# Shaping a nanobody against a DUF5753 protein

The target was a DUF5753 domain-containing protein from Kitasatospora purpeofusca. The binding site lay mostly on helices, where hydrophobic and charged side chains sat close together.

Target sequence: MTRTTAQPSQPLAAMHHDFLALAEVTTDHRAFQPEIIWGELQTADYIRATYERLRRVMDVTDEDIDAAVITRLARGRLLGQDNRAYHVLLGEHAITTVVGGADVMRAQLRHLTDRLDTPGLRLGIIPFGAELEATVPGGFAIYNRVRVGIDSLVGPQTVTEMPLVKRFTAMFDLLTQSAAYGPDARALIEAAHDRL

Starting nanobody (VHH): QVQLQESGGGLVQAGGSLRLSCAASGRLSSTYFMAWFRQTPGKEREFVAAISLSNDRPLYADSVKGRLTISRGNAKNTVSLQMNVLKPDDTAVYYCAAFDVRSPSLLSYWGQGTQVTVSS

Predicted starting complex, target first:
């Protein structure tokens, strides 16, 4: 069933619980993140910085932020385990946008290069100026080919109607055609790191 | 009601080692993480390390990876933080915390903190 209206904001703790549980049962994960680093690849300081900015528009407690750090790091620990397959596309904007200041961002970018060879992880960067085979209004994640998650200011949205899930899957596959992988992705990340 | 008690802080020269311990008085279910955070005056508190009580898998901040090791102690609901090759930048108050991140209400407990001072 596709959710067509935004849900009221849940406490951040409930959202963290839901995402950790979802990650634990996901063995096929595809994610497109045009403007931020994918959550499972975020460092603790990057995570904190993103949630500190969220305080400007939402009621976020220190405890919410502490829990978010732990739960996102716990999700990241799953990478490379149990033959899980992760295919992640980042826009180059995600690696050039500074979050938390230069030192935090520099450490985040080193973390990405350290994880490029993680078993089961395929990380692509869509460079500035790439000709896109598809355009989408924002980021999304696909779980086990049966569920799509979309984050927005009105709350998380879930899509489970299969024709729509297949649409997102087809869009993701088209976006992969514009992405740099391996040594080319590493070069983009290193260039972004050096410009900080 | 759970109370956390840190021990093992103190003064040490750069390059030295310290071992912090944290014991929980009371019951923590396996859904908890036990964690170490640190804070210097005038700065936000910083995540250091955590360990899941269900599977003992550790998590580390990138800034401490390879130098600090979190582990479960032999006693129930006890964790320790082995701190090696200490730097002056490691000077902080270190707090033990326990979080039930799987609980919708986000139940958490904090210790009073223990000072670690690393002299150059």
């Amino acid at each position: 069933m596709t959710r067509t209206t935004a849900q009221p904001s849940q406490p951040l703790a409930a959202m963290h619980h839901d995402f950790l549980a979802l990650a634990e049962v996901t063995t096929d994960h595809r994610a497109f993140q045009p403007e931020i680093i994918w959550g499972e690849l975020q460092t603790a300081d990057y995570i904190r910085a993103t949630y500190e900015r969220l305080r400007r528009v939402m009621d976020v407690t220190d405890e919410d932020i502490d829990a978010a750090v732990i739960t996102r790091l716990a999700r990241g620990r799953l990478l490379g385990q149990d033959n899980r397959a992760y295919h992640v596309l980042l826009g180059e904007h995600a690696i050039t946008t500074v979050v938390g200041g230069a030192d935090v961002m520099r450490a985040q970018l080193r973390h990405l290069t350290d994880r490029l060879d993680t078993p089961g992880l395929r990380l692509g960067i869509i460079p500035f100026g790439a000709e896109l085979e598809a355009t989408v209004p924002g980021g999304f994640a696909i779980y086990n080919r049966v569920r799509v998650g979309i984050d927005s200011l009105v709350g998380p949205q879930t899509v489970t109607e299969m024709p729509l899930v297949k649409r997102f899957t087809a869009m993701f596959d088209l976006l992969t055609q514009s992405a740099a992988y391996g040594p080319d992705a590493r070069a983009l990340i290193e260039a972004a790191h050096d410009r900080l | 009601q759970v109370q956390l008690q840190e021990s093992g802080g103190g003064l040490v020269q750069a390059g030295g080692s310290l071992r912090l311990s944290c014991a929980a008085s009371g019951r923590l279910s396996s859904t908890y993480f036990m964690a170490w955070f640190r804070q210097t005056p005038g700065k936000e508190r910083e995540f250091v390390a955590a360990i899941s009580l269900s599977n003992d898998r550790p998590l580390y901040a990138d800034s401490v990876k390879g130098r600090l090791t979190i582990s479960r102690g032999n006693a129930k609901n006890t964790v320790s933080l082995q701190m090696n090759v200490l730097k002056p930048d490691d000077t902080a108050v270190y707090y033990c915390a326990a979080f039930d991140v799987r609980s919708p209400s986000l139940l958490s407990y904090w210790g009073q903190g223990t000072q670690v001072t690393v002299s150059s």

All structures and binding outcomes described here were predicted by a model rather than measured. Numbering runs sequentially along each chain and follows no antibody scheme.

At the start, the nanobody's framework and three binding loops (CDR1 to CDR3) met the target's helix from Glu63 to Arg77, and CDR3 also reached the stretch from Ala13 to Glu24. Each variant carried substitutions in the nanobody and was compared with its parent, the best design up to that point.

## CDR3 and the neighbouring loops

V101Q+R102N changed two adjacent CDR3 residues. Val101 had rested against target Ala67 and Thr71, while Arg102 had touched target His17 and Leu20 and formed a salt bridge with Glu24. This variant was predicted to bind far less tightly than the parent. No reliable pose emerged, perhaps because a hydrophobic contact and a charge pair were removed together.

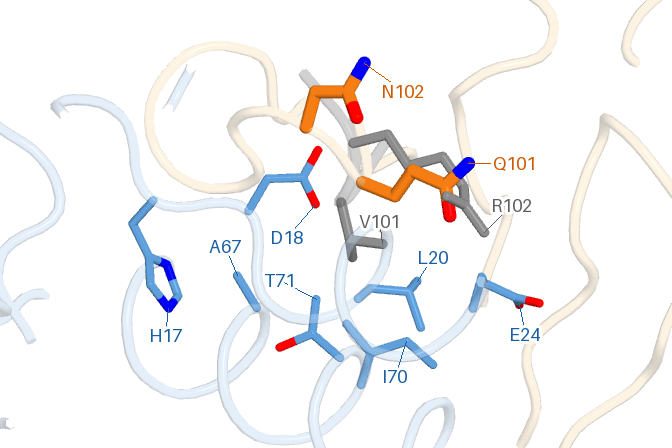
V101Q+R102N near target His17, Glu24, Ala67 and Thr71, with old side chains gray, new ones orange and target residues blue. Dashes in these pictures mark polar contacts in a single prediction; some don't hold up in repeat predictions, and the text doesn't count them.

In A35P+L59I, the binder's Ala35 had only grazed target Ile70, whereas Leu59 had lain against target Leu73, Ala74 and Arg77. Our model estimated that the pair diminished binding. The nanobody shifted, bringing both new residues against target Val25. Proline may have strained the backbone, or isoleucine may have fitted the helix poorly.

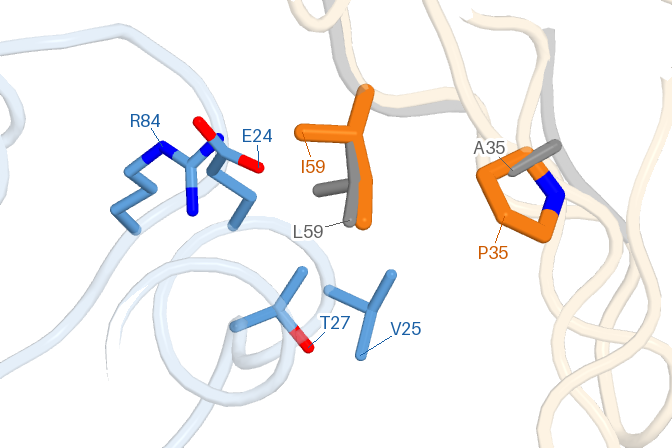
A35P+L59I near target Val25 and Thr27, with the old binder laid onto the new pose.

R57G+P58L altered CDR2, where Arg57 had hydrogen-bonded to target Gln81 near the like-charged Arg77, which the binder's Pro58 had brushed. The predicted effect on binding was about neutral, and the parent was retained. Both new residues made only marginal contact with target Arg77. Relief from repulsion may have offset the lost hydrogen bond.

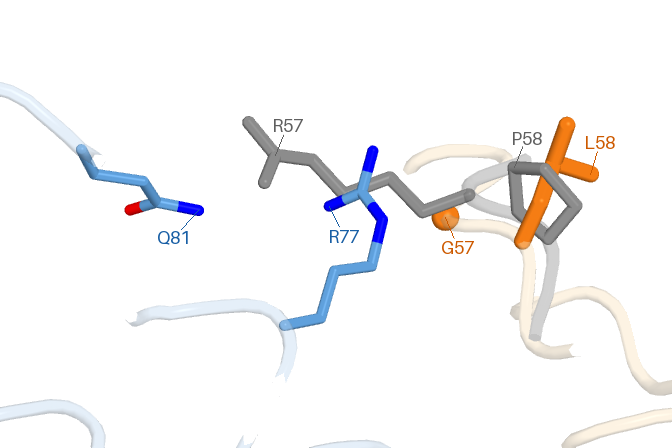
R57G+P58L beside target Arg77 and Gln81.

F33A+R102E removed a CDR1 ring that had covered target Ile70 and Ala74, and reversed the charge facing target Glu24. Computed affinity fell sharply relative to the parent, and the model could not place the nanobody with confidence. Repulsion between two glutamates and lost hydrophobic packing were both plausible causes.

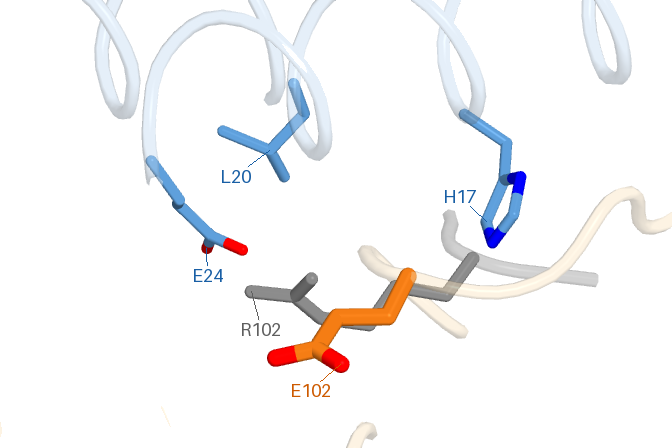
R102E near target His17, Leu20 and Glu24, with the variant laid onto the parent's pose.

V101G+P104N replaced the valine against target Ala67 and Thr71 and a CDR3 proline that had skimmed target Ala13 and Ala14. The variant was expected to bind much more weakly than the parent. Its pose was uncertain. Glycine offers no side chain for packing, and both substitutions could have loosened the loop.

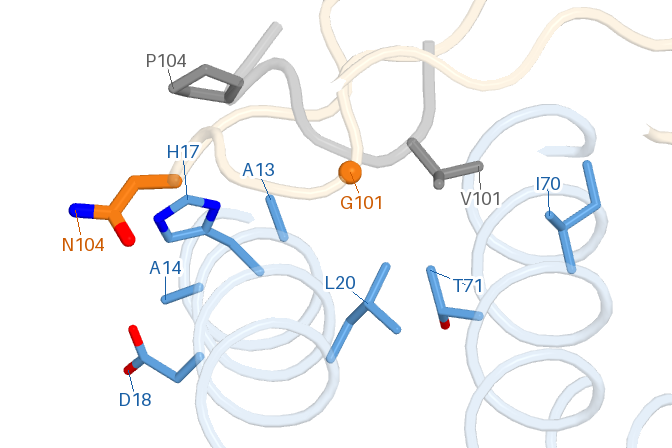
V101G+P104N near target Ala13, Ala14, His17 and Thr71.

N55D+P104T changed that same proline along with CDR2 Asn55, which had made no steady contact. Our model estimated that the pair boosted binding, and this variant became the parent. Asp55 lightly touched target Arg77, as Thr104 did target His17, and the binder's Arg57 gained a backbone hydrogen bond to target Arg77. An acid near that arginine may have helped, although neither substitution was tested alone.

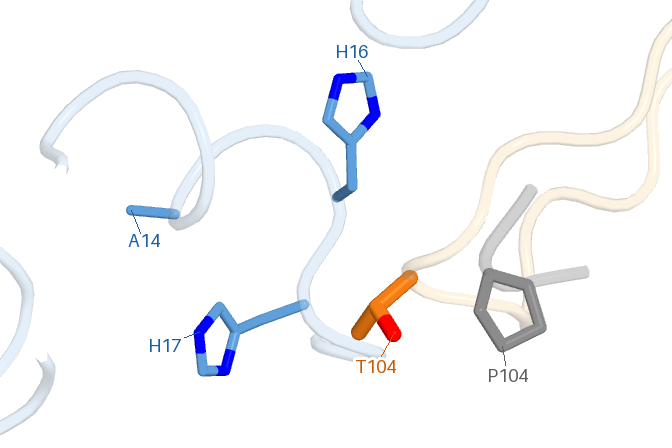
P104T beside target Ala14, His16 and His17.

## The end of CDR3 and the Arg77 edge of the target

In L106F+S108D, the binder's Leu106 had sat against target His16 and Ala67, and Ser108 had just reached target Glu63. The modelled effect was strongly detrimental, leaving no dependable pose. The ring may have been too bulky, and aspartate may have been repelled by target Glu63.

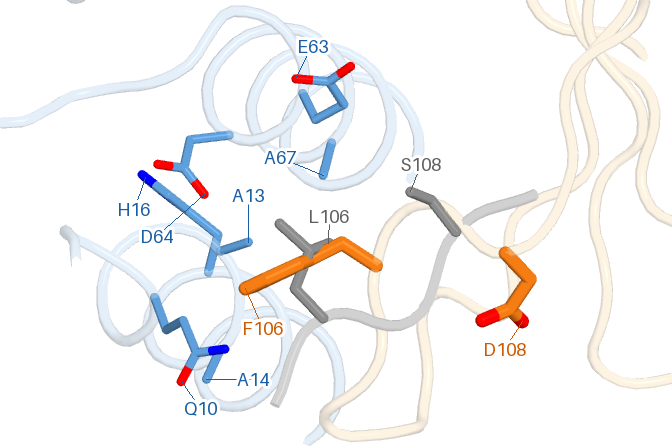
L106F+S108D near target His16, Glu63, Asp64 and Ala67.

R57N+L106I exchanged the same leucine for its isomer and replaced the arginine lying against target Arg77. Predicted affinity rose, and both substitutions were carried forward. Asn57 hydrogen-bonded to target Arg77, Ile106 nestled against target Ala13, Glu63 and Ala67, and Val101 gained packing on target Ala67. Asparagine plausibly removed repulsion while keeping a polar contact, which glycine had not done, but the isoleucine could also have contributed.

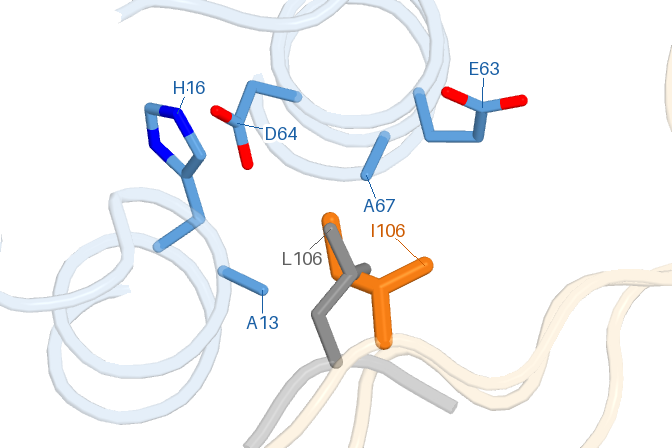
L106I among target Ala13, His16, Glu63 and Ala67.

N57R+R102Y reverted the asparagine bonded to target Arg77 and replaced the arginine paired with target Glu24. In the model, this variant bound less tightly than the parent. Tyr102 kept the backbone hydrogen bond to target His17 and touched Leu20, but offered Glu24 only a hydrogen bond. Losing the salt bridge, restoring a positive charge beside target Arg77, or both probably explained the decline.

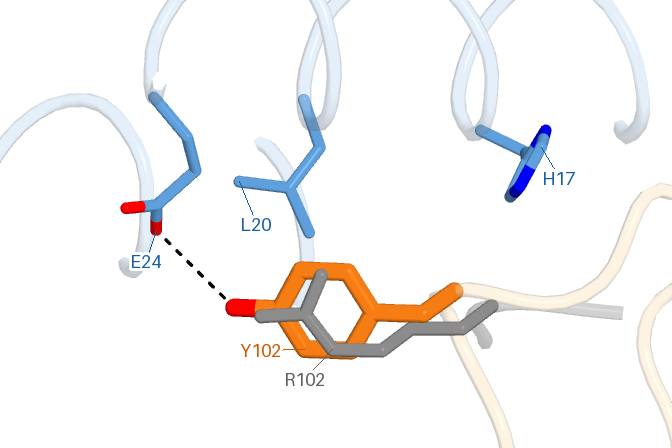
R102Y beside target His17, Leu20 and Glu24.

## The hydrophobic centre and its rim

F99D+S103P changed the binder's Phe99, which had pressed on target Asp66, Ala67 and Ile70, and Ser103, which had grazed target Ala13 and His17. Our model estimated that the pair greatly diminished binding, and it found no convincing pose. Aspartate likely suited neither the acidic Asp66 nor the nonpolar Ile70 of the target, and proline may have distorted CDR3.

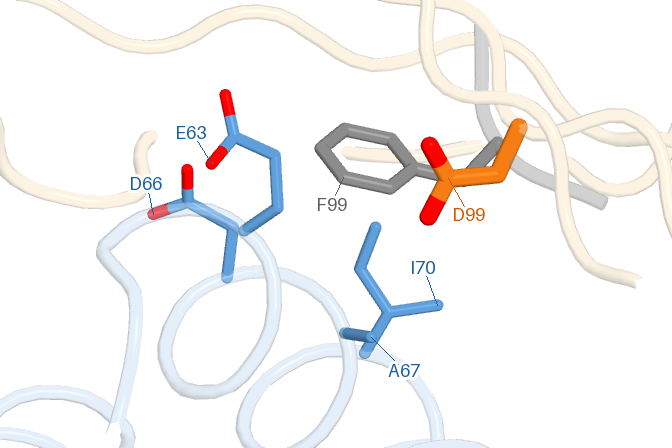
F99D near target Asp66, Ala67 and Ile70, with the variant laid onto the parent's pose.

F33I+V101N altered two contacts with one helix: Phe33 on target Ile70 and Ala74, and Val101 on target Ala67 and Thr71. The predicted effect was severely detrimental, and the new contacts could not be assigned. Isoleucine may have lacked the ring's reach, while asparagine brought an amide to a position that had relied on nonpolar packing.

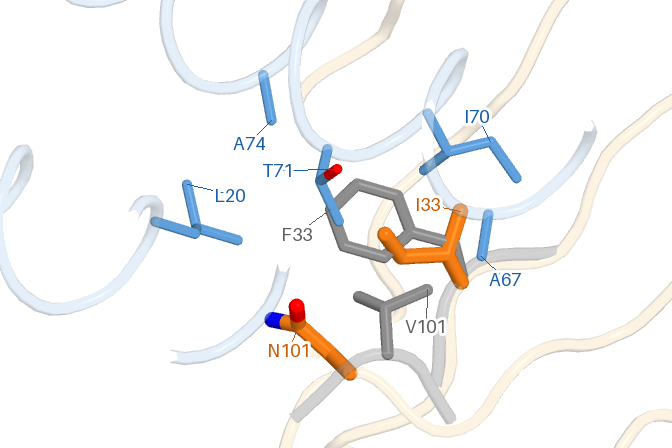
F33I+V101N near target Ala67, Ile70, Thr71 and Ala74, with the variant laid onto the parent's pose.

F33M+I106Y replaced the same ring and the isoleucine against target Ala13, Glu63 and Ala67. Computed affinity dropped far below the parent's. Of those contacts, Met33 retained only target Ile70 and Tyr106 only target Ala13. Together with the earlier phenylalanine variant, this suggested that position 106 accommodated aromatic rings poorly, although each ring came with a second substitution.

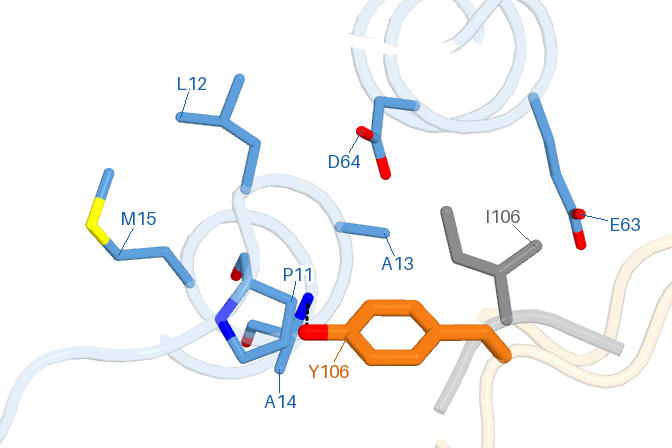
I106Y near target Ala13, Glu63 and Asp64.

P58Y+S103Q changed two rim residues, with Pro58 scarcely reaching target Arg77 and Ser103 skimming target Ala13 and His17. The variant was predicted to bind less tightly than the parent. Yet Tyr58 gained a backbone hydrogen bond to target Arg77, and Gln103 gained one to target His17. The contacts did not explain this result.

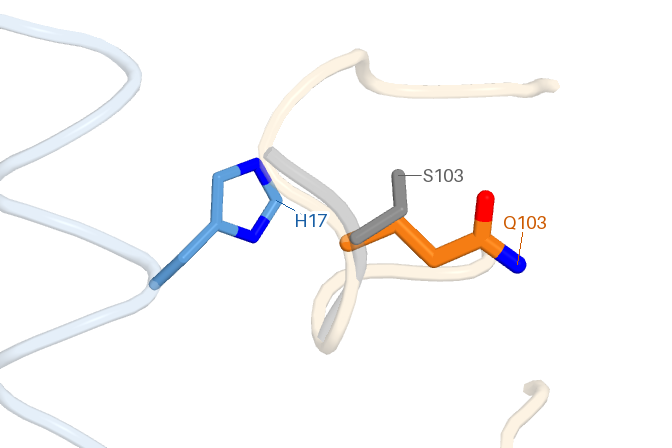
S103Q beside target His17.

F33N+V101T put polar groups in place of the ring on target Ile70 and Ala74 and the valine on target Ala67 and Thr71. Our model estimated a large loss of binding and gave no trustworthy pose. Threonine is close to valine in shape, so its hydroxyl, the missing ring, or both were the likely causes.

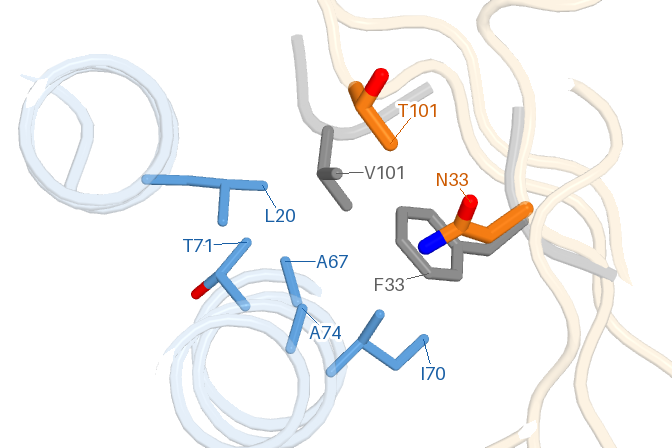
F33N+V101T near target Ala67, Ile70, Thr71 and Ala74, with the variant laid onto the parent's pose.

V101F+S103D enlarged that valine and placed an acid where serine had brushed target Ala13 and His17. The computed effect was detrimental. Phe101 reached target Ala67, Ile70 and Thr71 and made a backbone hydrogen bond to His17, while Asp103 made little contact. However, the binder's Arg102 lost its salt bridge to target Glu24, which may have outweighed the added packing.

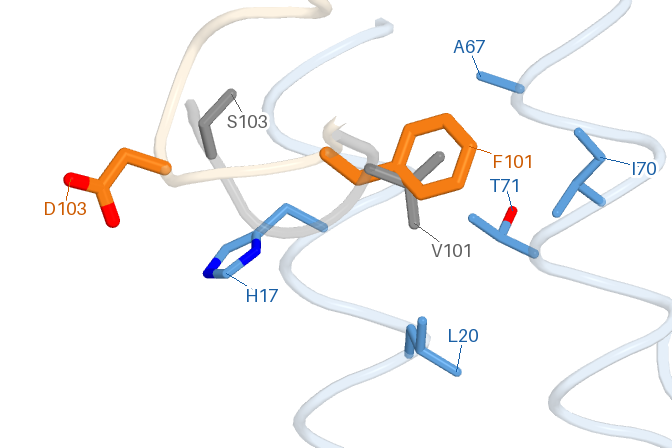
V101F+S103D near target His17, Ala67, Ile70 and Thr71.

## Along the target helix from Glu63 to Arg77

In N57K+S108M, the binder's Asn57 had hydrogen-bonded to target Arg77, and Ser108 had lightly touched target Glu63. Predicted affinity fell relative to the parent. Met108 settled against target Glu63, but Lys57 lost the bond to target Arg77 and merely grazed Gln81. A positive charge again seemed ill suited to position 57.

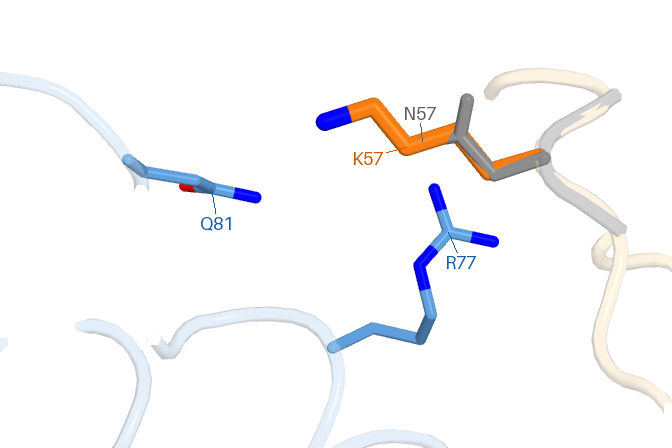
N57K near target Arg77 and Gln81.

F33K+V101H replaced the residues covering target Ile70 and Ala74 and target Ala67 and Thr71, respectively. The variant was expected to bind far less tightly than the parent, and its placement was unresolved. Burying a lysine charge or a larger, polar histidine on this mostly nonpolar surface was probably costly.

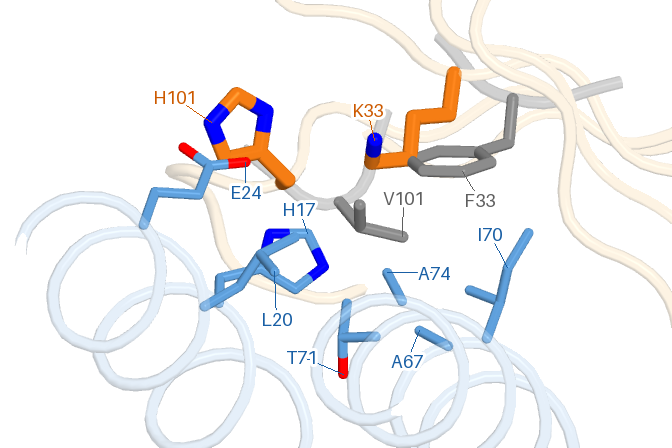
F33K+V101H near target Ala67, Ile70, Thr71 and Ala74, with the variant laid onto the parent's pose.

F99L+L107Q changed the ring against target Asp66, Ala67 and Ile70, along with a CDR3 leucine that had no steady contact. Our model estimated that the pair boosted binding, and the variant became the parent. Leu99 still lay against target Asp66 and Ile70, and Gln107 made no lasting contact. Leucine may have fitted more easily, or glutamine may have suited an exposed position, but the contacts showed no clear cause.

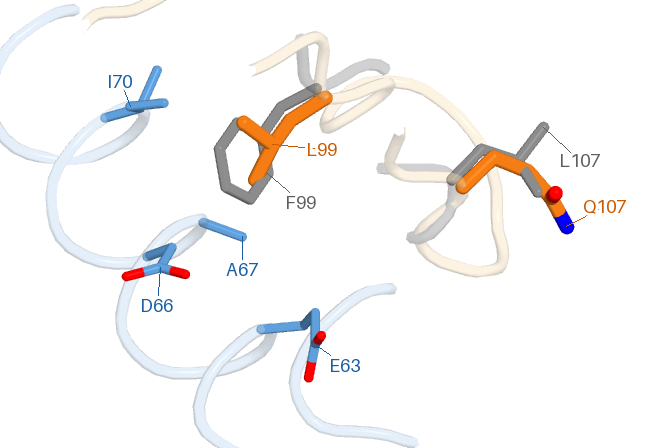
F99L+L107Q with target Glu63, Asp66, Ala67 and Ile70.

## The interface as a whole

The best design carried N55D+R57N+F99L+P104T+L106I+L107Q. It was predicted to bind far better than the starting nanobody, with a confidently modelled interface.

Final sequence: QVQLQESGGGLVQAGGSLRLSCAASGRLSSTYFMAWFRQTPGKEREFVAAISLSDDNPLYADSVKGRLTISRGNAKNTVSLQMNVLKPDDTAVYYCAALDVRSTSIQSYWGQGTQVTVSS

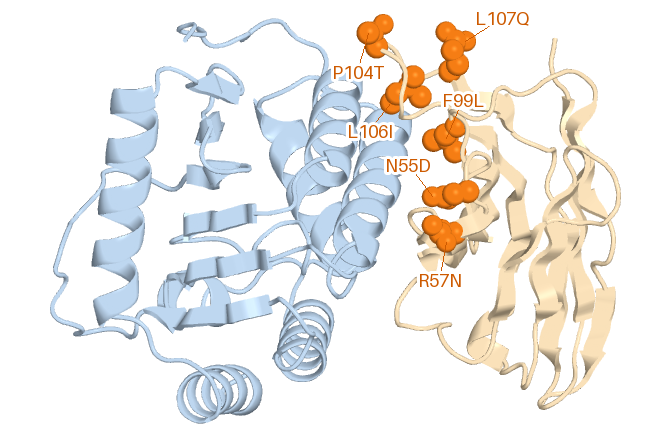
The final complex, with the target pale blue, the binder pale orange and side chains that differ from the start as orange spheres.

The predictions favored hydrophobic cover for the target helix around Ile70, supplied by the binder's Phe33, Leu59, Leu99, Val101 and Ile106. The unchanged framework added to this, with Phe47 on the same patch and Phe37, Trp110 and a salt-bridging Arg45 around target Asp66. At the edges, the model preferred complementary polar groups: arginine at binder position 102 for target Glu24, and a neutral hydrogen-bonding residue at 57, perhaps aided by an acid at 55, for target Arg77.

Because substitutions came in pairs, preferences at single positions remained inferences. With that limit, the predictions argued against replacing the ring at 33 or the compact valine at 101, placing an acid at 99 or an aromatic at 106, putting a positive charge at 57, and giving up the salt bridge at 102.